# Side-chain substitutions in a minibinder against a Citrobacter phage tail protein

The target, from a phage tail protein of the Citrobacter freundii complex: MAGPSTINSNLFKGALLQYYYERRADSEIGGKQFKLAKAAFGTSSLVTQNATSGGGWRISDIPPDFKLGNLNNKFATVNLTLSTTGSTINVTANLTDQDLADSSPHDFNTLVLLDSDDQACAVLCCQQDTLFKGKSFTAYMTIEQKVI

The starting design, a 75-residue minibinder: QIIEDRFTVIIRTNQQSSFADRFERALERGEGFEEEGDEYITYSLRRYEGDGDDEDDDEYEITFTRTIRRRIDDQ

Backbone model:
Amino acid sequence: MAGPSTINSNLFKGALLQYYYERRADSEIGGKQFKLAKAAFGTSSLVTQNATSGGGWRISDIPPDFKLGNLNNKFATVNLTLSTTGSTINVTANLTDQDLADSSPHDFNTLVLLDSDDQACAVLCCQQDTLFKGKSFTAYMTIEQKVI
Amino acid sequence: QIIEDRFTVIIRTNQQSSFADRFERALERGEGFEEEGDEYITYSLRRYEGDGDDEDDDEYEITFTRTIRRRIDDQ
Repeated sequence: MAGPSTINSNLFKGALLQYYYERRADSEIGGKQFKLAKAAFGTSSLVTQNATSGGGWRISDIPPDFKLGNLNNKFATVNLTLSTTGSTINVTANLTDQDLADSSPHDFNTLVLLDSDDQACAVLCCQQDTLFKGKSFTAYMTIEQKVI
Repeated sequence: QIIEDRFTVIIRTNQQSSFADRFERALERGEGFEEEGDEYITYSLRRYEGDGDDEDDDEYEITFTRTIRRRIDDQ
């Protein structure tokens, strides 16, 4: 596929974590049930402000062993909406005003998907933004494996 | 046969800060595309005009797709 001009890879990063793959494998052979459950919102040291004025934010590669403890200043946790379409897993994390405890602005650059044991399964990192009541934020995610 | 693992994220939000303007300008020249080994990464941003006349009503959609492909070996 001929693509358009390449943009800076520091604009947005997402990854499924080592724990996710381990739990999928264990569940497939009859281990403890593996269920995605929640998304947690906050910041992480993976996203750092560039020193130059107007330089934006640098996003480091997401380590496969990222843990919930690496999420700082967690200000909201939402329940996920989950479904499947064939072999595709559909995940929606919808942050609403009710999910925010107060009207204070909250720095946001990192979202962590959690299973029912509150272990990190996936991480999304973006250019830092501020979330507050009145500002909508919805992450729609799909996880798919297919043979072609 | 080729197995394709794909992870797609779409973010929708109804307001942006100054960093979003920088992000938008970087993308106005087309979708981003990266290839690193067996991994393909595509970036895009779309702005949706809101109900009002004010830019604060606009929505932004950021799409990230990470695709990994590998050939199946039967053993």

The site centred on an exposed strand edge of the target, from Thr138 to Ile148, which paired with the binder's first strand through backbone hydrogen bonds. Alongside, binder Phe7, Val9 and Ile11 covered a hydrophobic surface that included target Phe12, Leu124 and Met141, while the binder's helix lay against target Leu11, Gln127 and Asp129. All structures and outcomes were computed, and no binding was measured. Each step modified the running best, initially the starting design.

## Step 1: glutamate 34 to isoleucine and arginine 66 to methionine

Binder Glu34, in the second strand, grazed target Thr6, Ile7 and Asn8; binder Arg66, in the fourth, grazed target Gly14 and Ala15. The modelled interface deteriorated, and the pair was dropped. The variant could not be placed reliably, so no contacts explained the cost of exchanging these charges for hydrophobic groups.

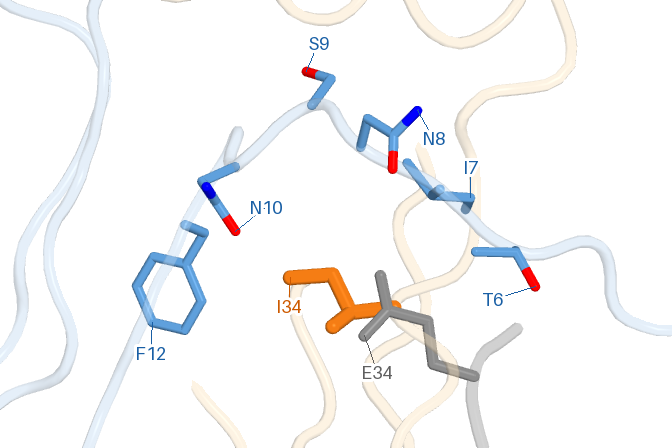
Glutamate 34 to isoleucine, with the old side chain gray, the new one orange, and target Thr6 to Asn10 and Phe12 blue. Dashes in these pictures mark polar contacts in a single prediction; the text follows the consensus of the predictions, so the two can differ.

## Step 2: arginine 69 to glutamine

Arg69, in the binder's fourth strand, made marginal contact with target Ile148. Glutamine left the modelled interface about level and was not kept. It brushed the same residue, suggesting that the positive charge contributed little.

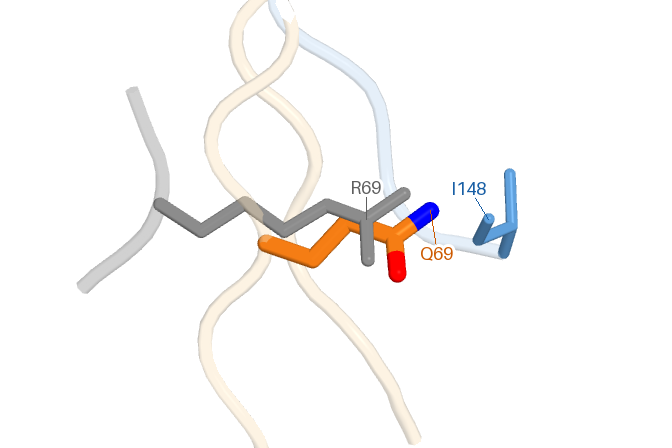
Arginine 69 to glutamine, beside target Ile148.

## Step 3: phenylalanine 19 to tyrosine

From the binder's helix, Phe19 rested against target Gln127 and Asp129. The modelled interface held steady, and phenylalanine stayed. Tyrosine retained the packing against Gln127 but not Asp129, and its hydroxyl brought no evident benefit.

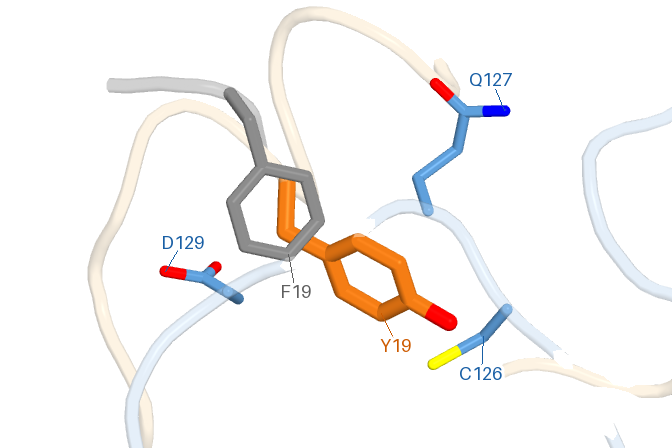
Phenylalanine 19 to tyrosine near target Cys126, Gln127 and Asp129, with the old binder superimposed on the new pose.

## Step 4: arginine 22 to glutamine and glutamate 31 to asparagine

The binder's helical Arg22 hydrogen-bonded to the backbone of target Gly54 and touched Gly56, whereas its loop residue Glu31 had no stable partner. With little change in the modelled interface, neither substitution was retained. Gln22 settled against target Gln127, perhaps offsetting the lost contacts, and Asn31 remained unengaged.

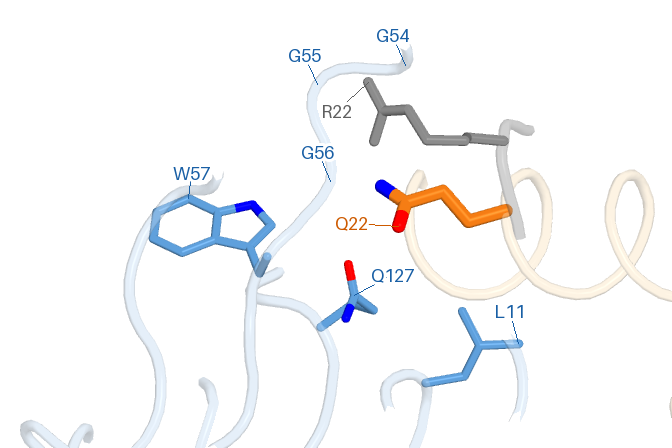
Arginine 22 to glutamine, with target Leu11, Gly54 to Trp57 and Gln127.

## Step 5: leucine 27 to tryptophan and glutamate 31 to glutamine

Leu27, in the binder's helix, only just reached target Leu11, and binder Glu31 made no lasting contact. The modelled interface was much the same, so the running best stood. Neither new side chain engaged the target consistently, suggesting that the large indole found nothing there to cover.

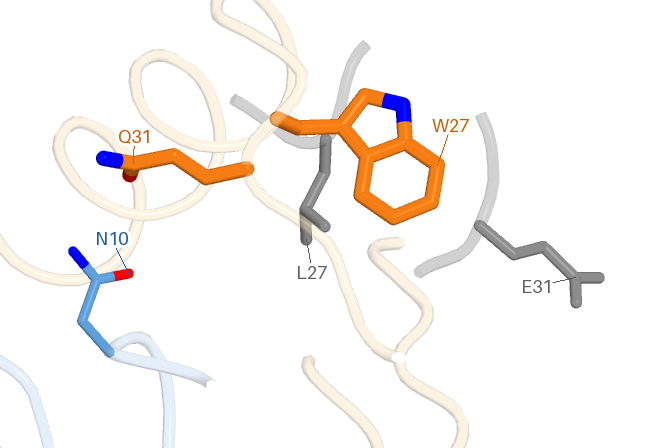
Leucine 27 to tryptophan and glutamate 31 to glutamine, with target Asn10 and the old binder overlaid on the new pose.

## Step 6: valine 9 to threonine and phenylalanine 64 to tyrosine

Val9, in the binder's first strand, contacted target Phe12, Leu124 and Met141; Phe64, in its fourth, lay along target Phe12, Lys13 and Gly14. The modelled interface neither improved nor deteriorated appreciably, and the pair was set aside. Both replacements preserved that packing, probably because their shapes resembled the originals. Tyr64 also hydrogen-bonded to the backbone of target Gly14.

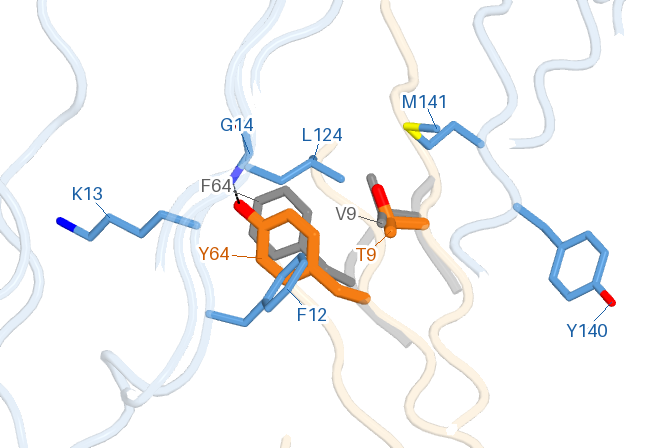
Valine 9 to threonine and phenylalanine 64 to tyrosine, among target Phe12 to Gly14, Leu124, Tyr140 and Met141.

## Step 7: glutamate 4 to aspartate and phenylalanine 33 to leucine

Glu4, in the binder's first strand, met target Lys146 through backbone pairing, packing and a salt bridge. Phe33, in its second strand, skimmed target Ile7. The substitutions caused the modelled interface to deteriorate and were discarded. The shorter Asp4 kept the backbone bond and touched target Ile148 but lost the salt bridge, while Leu33 had no steady contact. Either change could have been responsible.

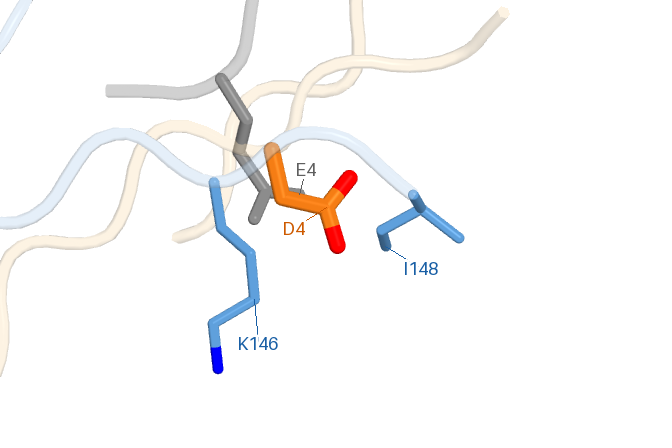
Glutamate 4 to aspartate, beside target Lys146 and Ile148.

## Step 8: phenylalanine 23 to glutamate and glutamate 34 to leucine

Phe23, in the binder's helix, leaned on target Leu11, and binder Glu34 lightly touched target Thr6 to Asn8. The modelled interface deteriorated, leaving the running best in place. No dependable pose emerged. A carboxylate facing leucine would plausibly be unfavourable, but its effect could not be separated from that of Leu34.

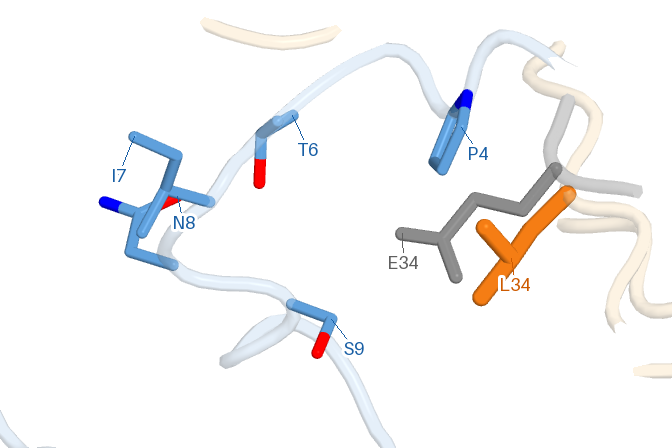
Glutamate 34 to leucine, with target Pro4 and Thr6 to Ser9.

## Step 9: isoleucine 3 to histidine

Early in the binder's first strand, Ile3 lay against target Gln145. Histidine made no real difference to the modelled interface and was not adopted. It contacted target Val147 instead, apparently an even exchange.

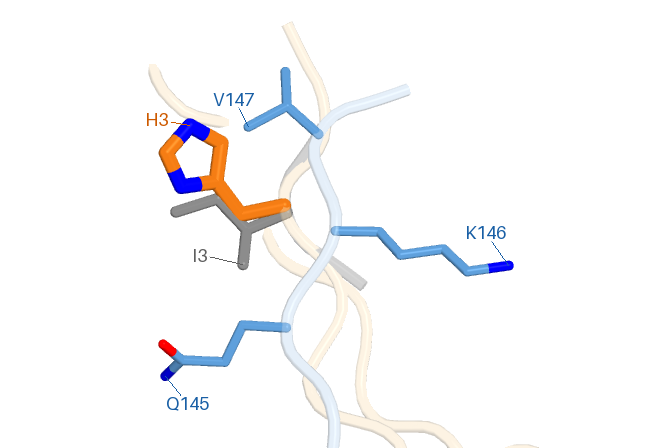
Isoleucine 3 to histidine, alongside target Gln145, Lys146 and Val147.

## Step 10: phenylalanine 7 to glutamine

Phe7, in the same binder strand, covered target Gly14, Ala15, Leu16, Met141 and Ile143. The modelled interface fared about as well with glutamine, though phenylalanine was kept. Gln7 merely brushed target Leu16 and Thr142, and the contacts did not explain why losing so much packing was tolerated.

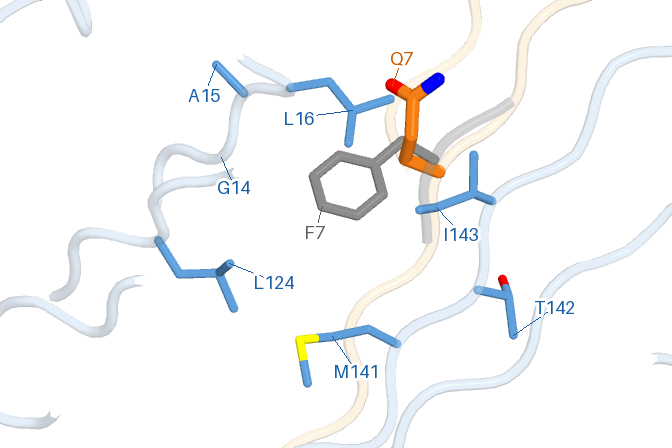
Phenylalanine 7 to glutamine, with target Gly14 to Leu16, Leu124 and Met141 to Ile143.

## Step 11: phenylalanine 23 to lysine and phenylalanine 64 to leucine

Binder Phe23 contacted target Leu11, and binder Phe64 lay over target Phe12 to Gly14. Without these rings the modelled interface deteriorated, and the variant was rejected. Its placement was uncertain. As in step 8, a charge at position 23 may have suited the hydrophobic surface poorly, although the accompanying substitution could also have mattered.

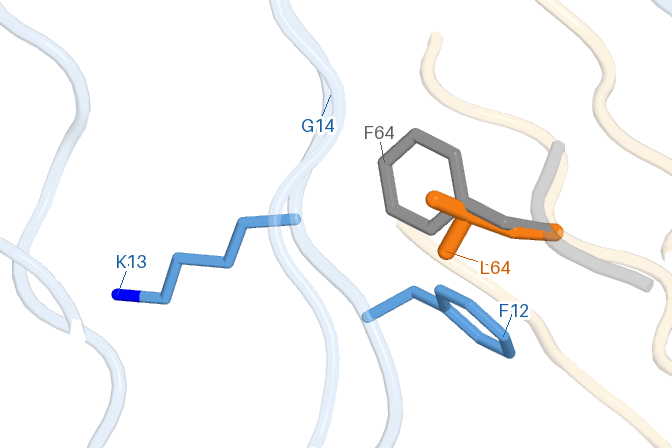
Phenylalanine 64 to leucine, beside target Phe12, Lys13 and Gly14.

## Step 12: threonine 13 to serine and glutamate 31 to glutamine

Thr13, ending the binder's first strand, hydrogen-bonded to the backbone of target Ser136; binder Glu31 lacked a regular partner. The modelled interface was essentially unchanged, and neither substitution went forward. Ser13 kept the bond, suggesting that threonine's methyl group was dispensable, while Gln31 stayed unengaged.

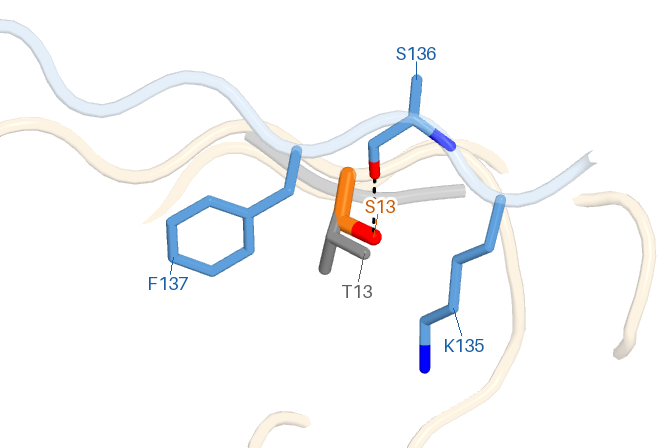
Threonine 13 to serine, with target Lys135, Ser136 and Phe137.

## Step 13: glutamate 4 to arginine and glutamate 31 to valine

Binder Glu4 formed a salt bridge with target Lys146, while binder Glu31 had no persistent contact. Again the modelled interface stayed level, and the running best was retained. Arg4 kept the backbone pairing and bridged to target Glu144, perhaps compensating for its like charge near Lys146. Binder Val31 packed against target Asn8 and bonded to it through its own backbone.

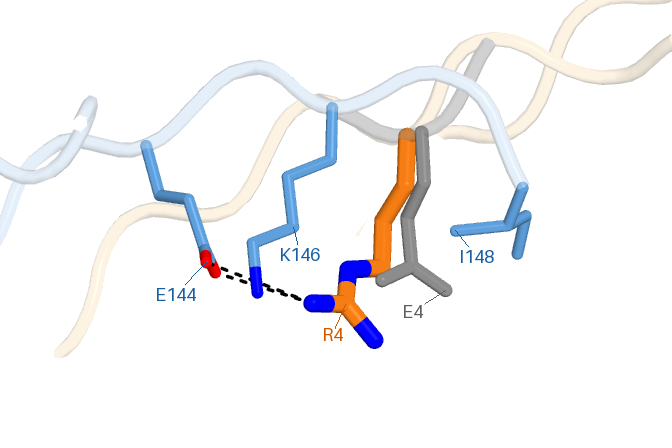
Glutamate 4 to arginine, near target Glu144, Lys146 and Ile148.

## Step 14: glutamine 16 to phenylalanine and phenylalanine 64 to tyrosine

Gln16, in the loop between the binder's first strand and helix, had no stable target contact; binder Phe64 rested on target Phe12 to Gly14. The modelled interface improved greatly, and this variant became the running best.

Phe16 nestled among target Phe108, Cys126, Asp129, Leu131 and Phe137, a largely hydrophobic pocket suited to an aromatic ring. Neighbouring binder Gln15 gained packing against target Leu131 and a hydrogen bond to the backbone of target Phe132. Tyr64 again bonded to the backbone of target Gly14. Because that bond had brought no net gain in step 6, filling the pocket was the likelier cause, although Phe16 was never tested alone.

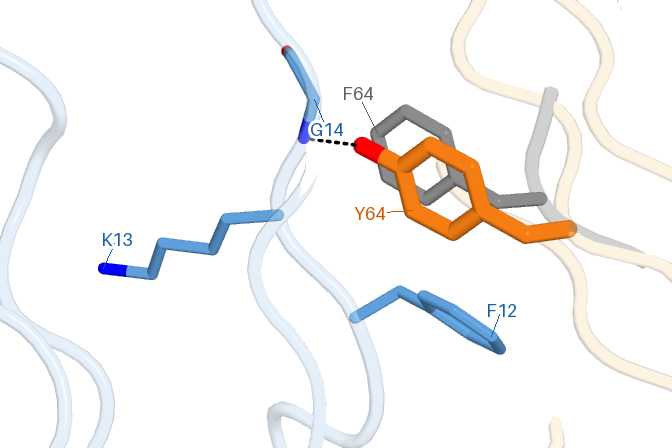
Phenylalanine 64 to tyrosine, against target Phe12, Lys13 and Gly14.

## Step 15: serine 18 to glutamate

Ser18, in the binder's helix, hydrogen-bonded through its backbone to target Asp129. With glutamate the modelled interface improved, and the substitution was carried forward. The bond persisted, but Glu18 brought a like charge close to Asp129, so its own contacts did not explain the gain. Elsewhere, binder Arg22 now met target Trp57 and binder Glu34 packed against target Asn8, possibly reflecting a small adjustment of the pose.

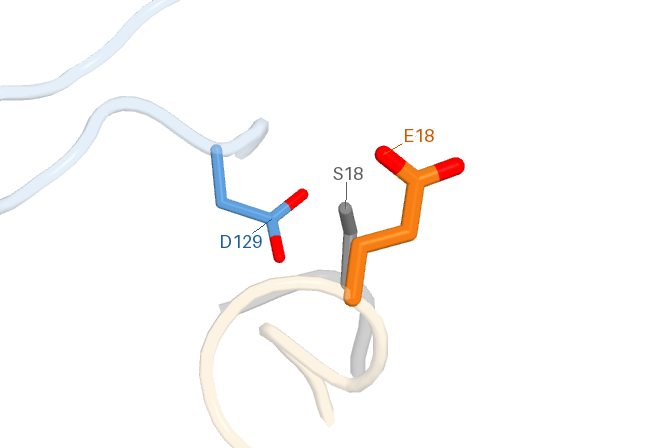
Serine 18 to glutamate, beside target Asp129.

## Step 16: phenylalanine 33 to leucine and glutamate 34 to aspartate

In the binder's second strand, Phe33 now had no steady target contact, while Glu34 lay against target Asn8. The modelled interface deteriorated, and both substitutions were abandoned. Leu33 found no partner, and Asp34 only grazed target Ser9. The lost packing may have mattered, but Leu33 also featured in the decline at step 7, so the ring may have supported the binder's own fold.

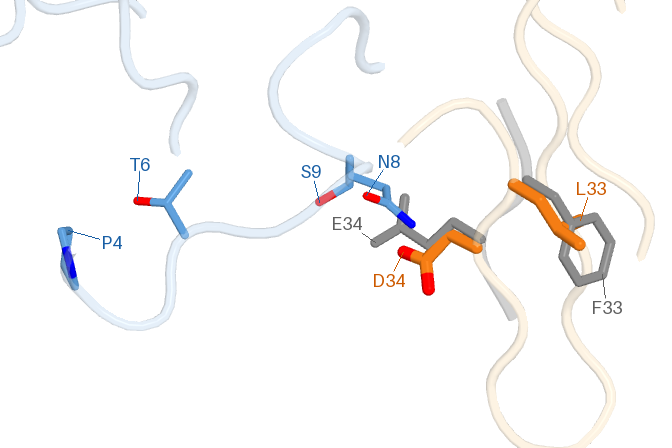
Phenylalanine 33 to leucine and glutamate 34 to aspartate, with target Pro4, Thr6, Asn8 and Ser9.

## Step 17: phenylalanine 16 to glutamine and tyrosine 64 to phenylalanine

Binder Phe16 occupied the pocket by target Phe108 and Phe137, and binder Tyr64 bonded to target Gly14. On restoring the original residues, the modelled interface deteriorated sharply, so Phe16 and Tyr64 stayed. Gln16 left the pocket, bonding only through its backbone to target Lys135, while Phe64 lost its hold on Gly14. Binder Gln15 also lost target Leu131 and Phe132. This reversal supported the reading of step 14, without separating the two positions.

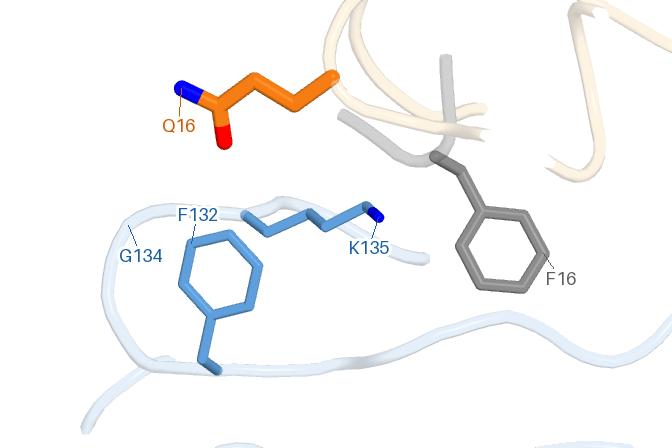
Phenylalanine 16 to glutamine near target Phe132, Gly134 and Lys135, with the old binder superimposed on the new pose.

## Step 18: glutamate 34 to alanine and leucine 45 to phenylalanine

Binder Glu34 contacted target Asn8, whereas Leu45, in the binder's third strand, had no consistent target contact. The modelled interface improved, giving a new running best. Ala34 packed against target Ile7, and binder Glu39 gained packing against target Ser5 and Ile7 and a hydrogen bond to Ser5.

A small side chain may have let this target loop approach, consistent with the poorer variants carrying isoleucine, leucine or aspartate at position 34. All of these came with a second substitution, however, and Phe45, though without a steady target contact, might have acted through the binder's fold.

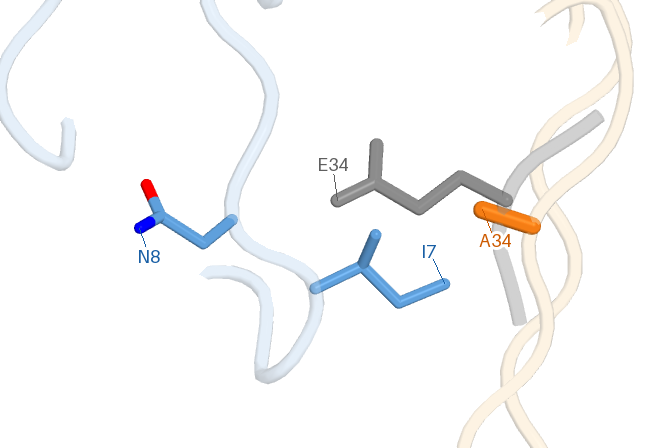
Glutamate 34 to alanine, beside target Ile7 and Asn8.

## Step 19: glutamate 18 to aspartate

Binder Glu18 bonded through its backbone to target Asp129, with their negative charges close together. Shortening it left the modelled interface comparable, and glutamate was retained. Asp18 reproduced both features, suggesting that the length of the acidic side chain mattered little.

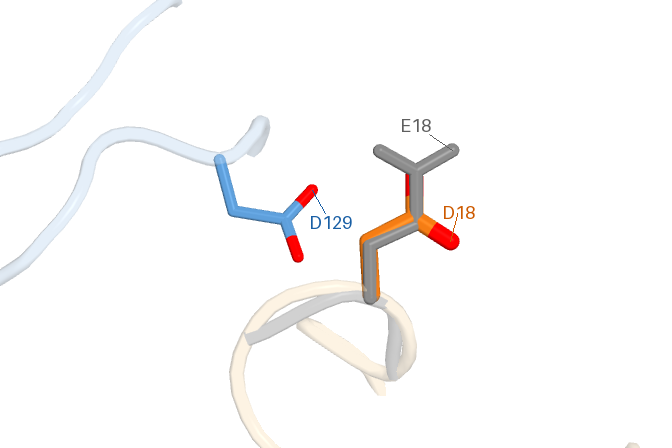
Glutamate 18 to aspartate, next to target Asp129.

## The final design and the target's preferences

The overall best was the design from step 18: QIIEDRFTVIIRTNQFSEFADRFERALERGEGFAEEGDEYITYSFRRYEGDGDDEDDDEYEITYTRTIRRRIDDQ

It carried Phe16, Glu18, Ala34, Phe45 and Tyr64. Its modelled interface was confidently predicted and had improved greatly over the start.

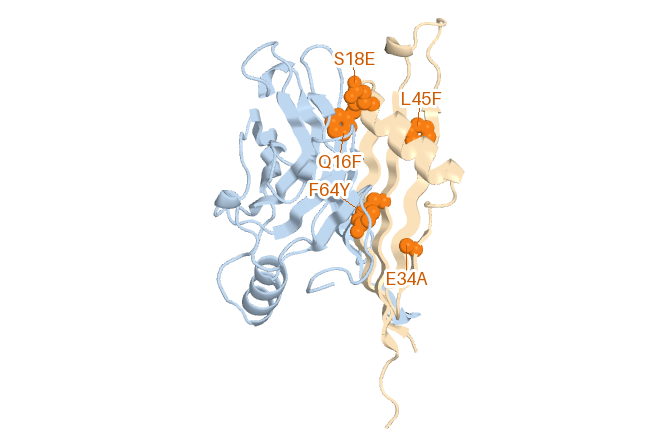
The final complex, with the target pale blue, the binder pale orange and side chains differing from the start as orange spheres.

The predictions favoured a binder strand paired with target Thr138 to Ile148, with binder Val9 and Ile11 covering target Phe12. That strand tolerated several replacements, even glutamine at position 7. The largest gain came with an aromatic ring at binder position 16, in the pocket lined by target Phe108, Cys126, Leu131 and Phe137, together with a tyrosine at 64 bonding to target Gly14. The predictions also favoured an acidic residue at binder position 18, and a small alanine at 34, against target Ile7, combined with phenylalanine at 45.

They most clearly disfavoured giving up binder Phe16 and Tyr64 together. Other choices to avoid, each seen only in paired substitutions, were a charge at binder position 23 facing target Leu11, leucine at 33 or 64, aspartate at 4, methionine at 66, and isoleucine, leucine or aspartate at 34.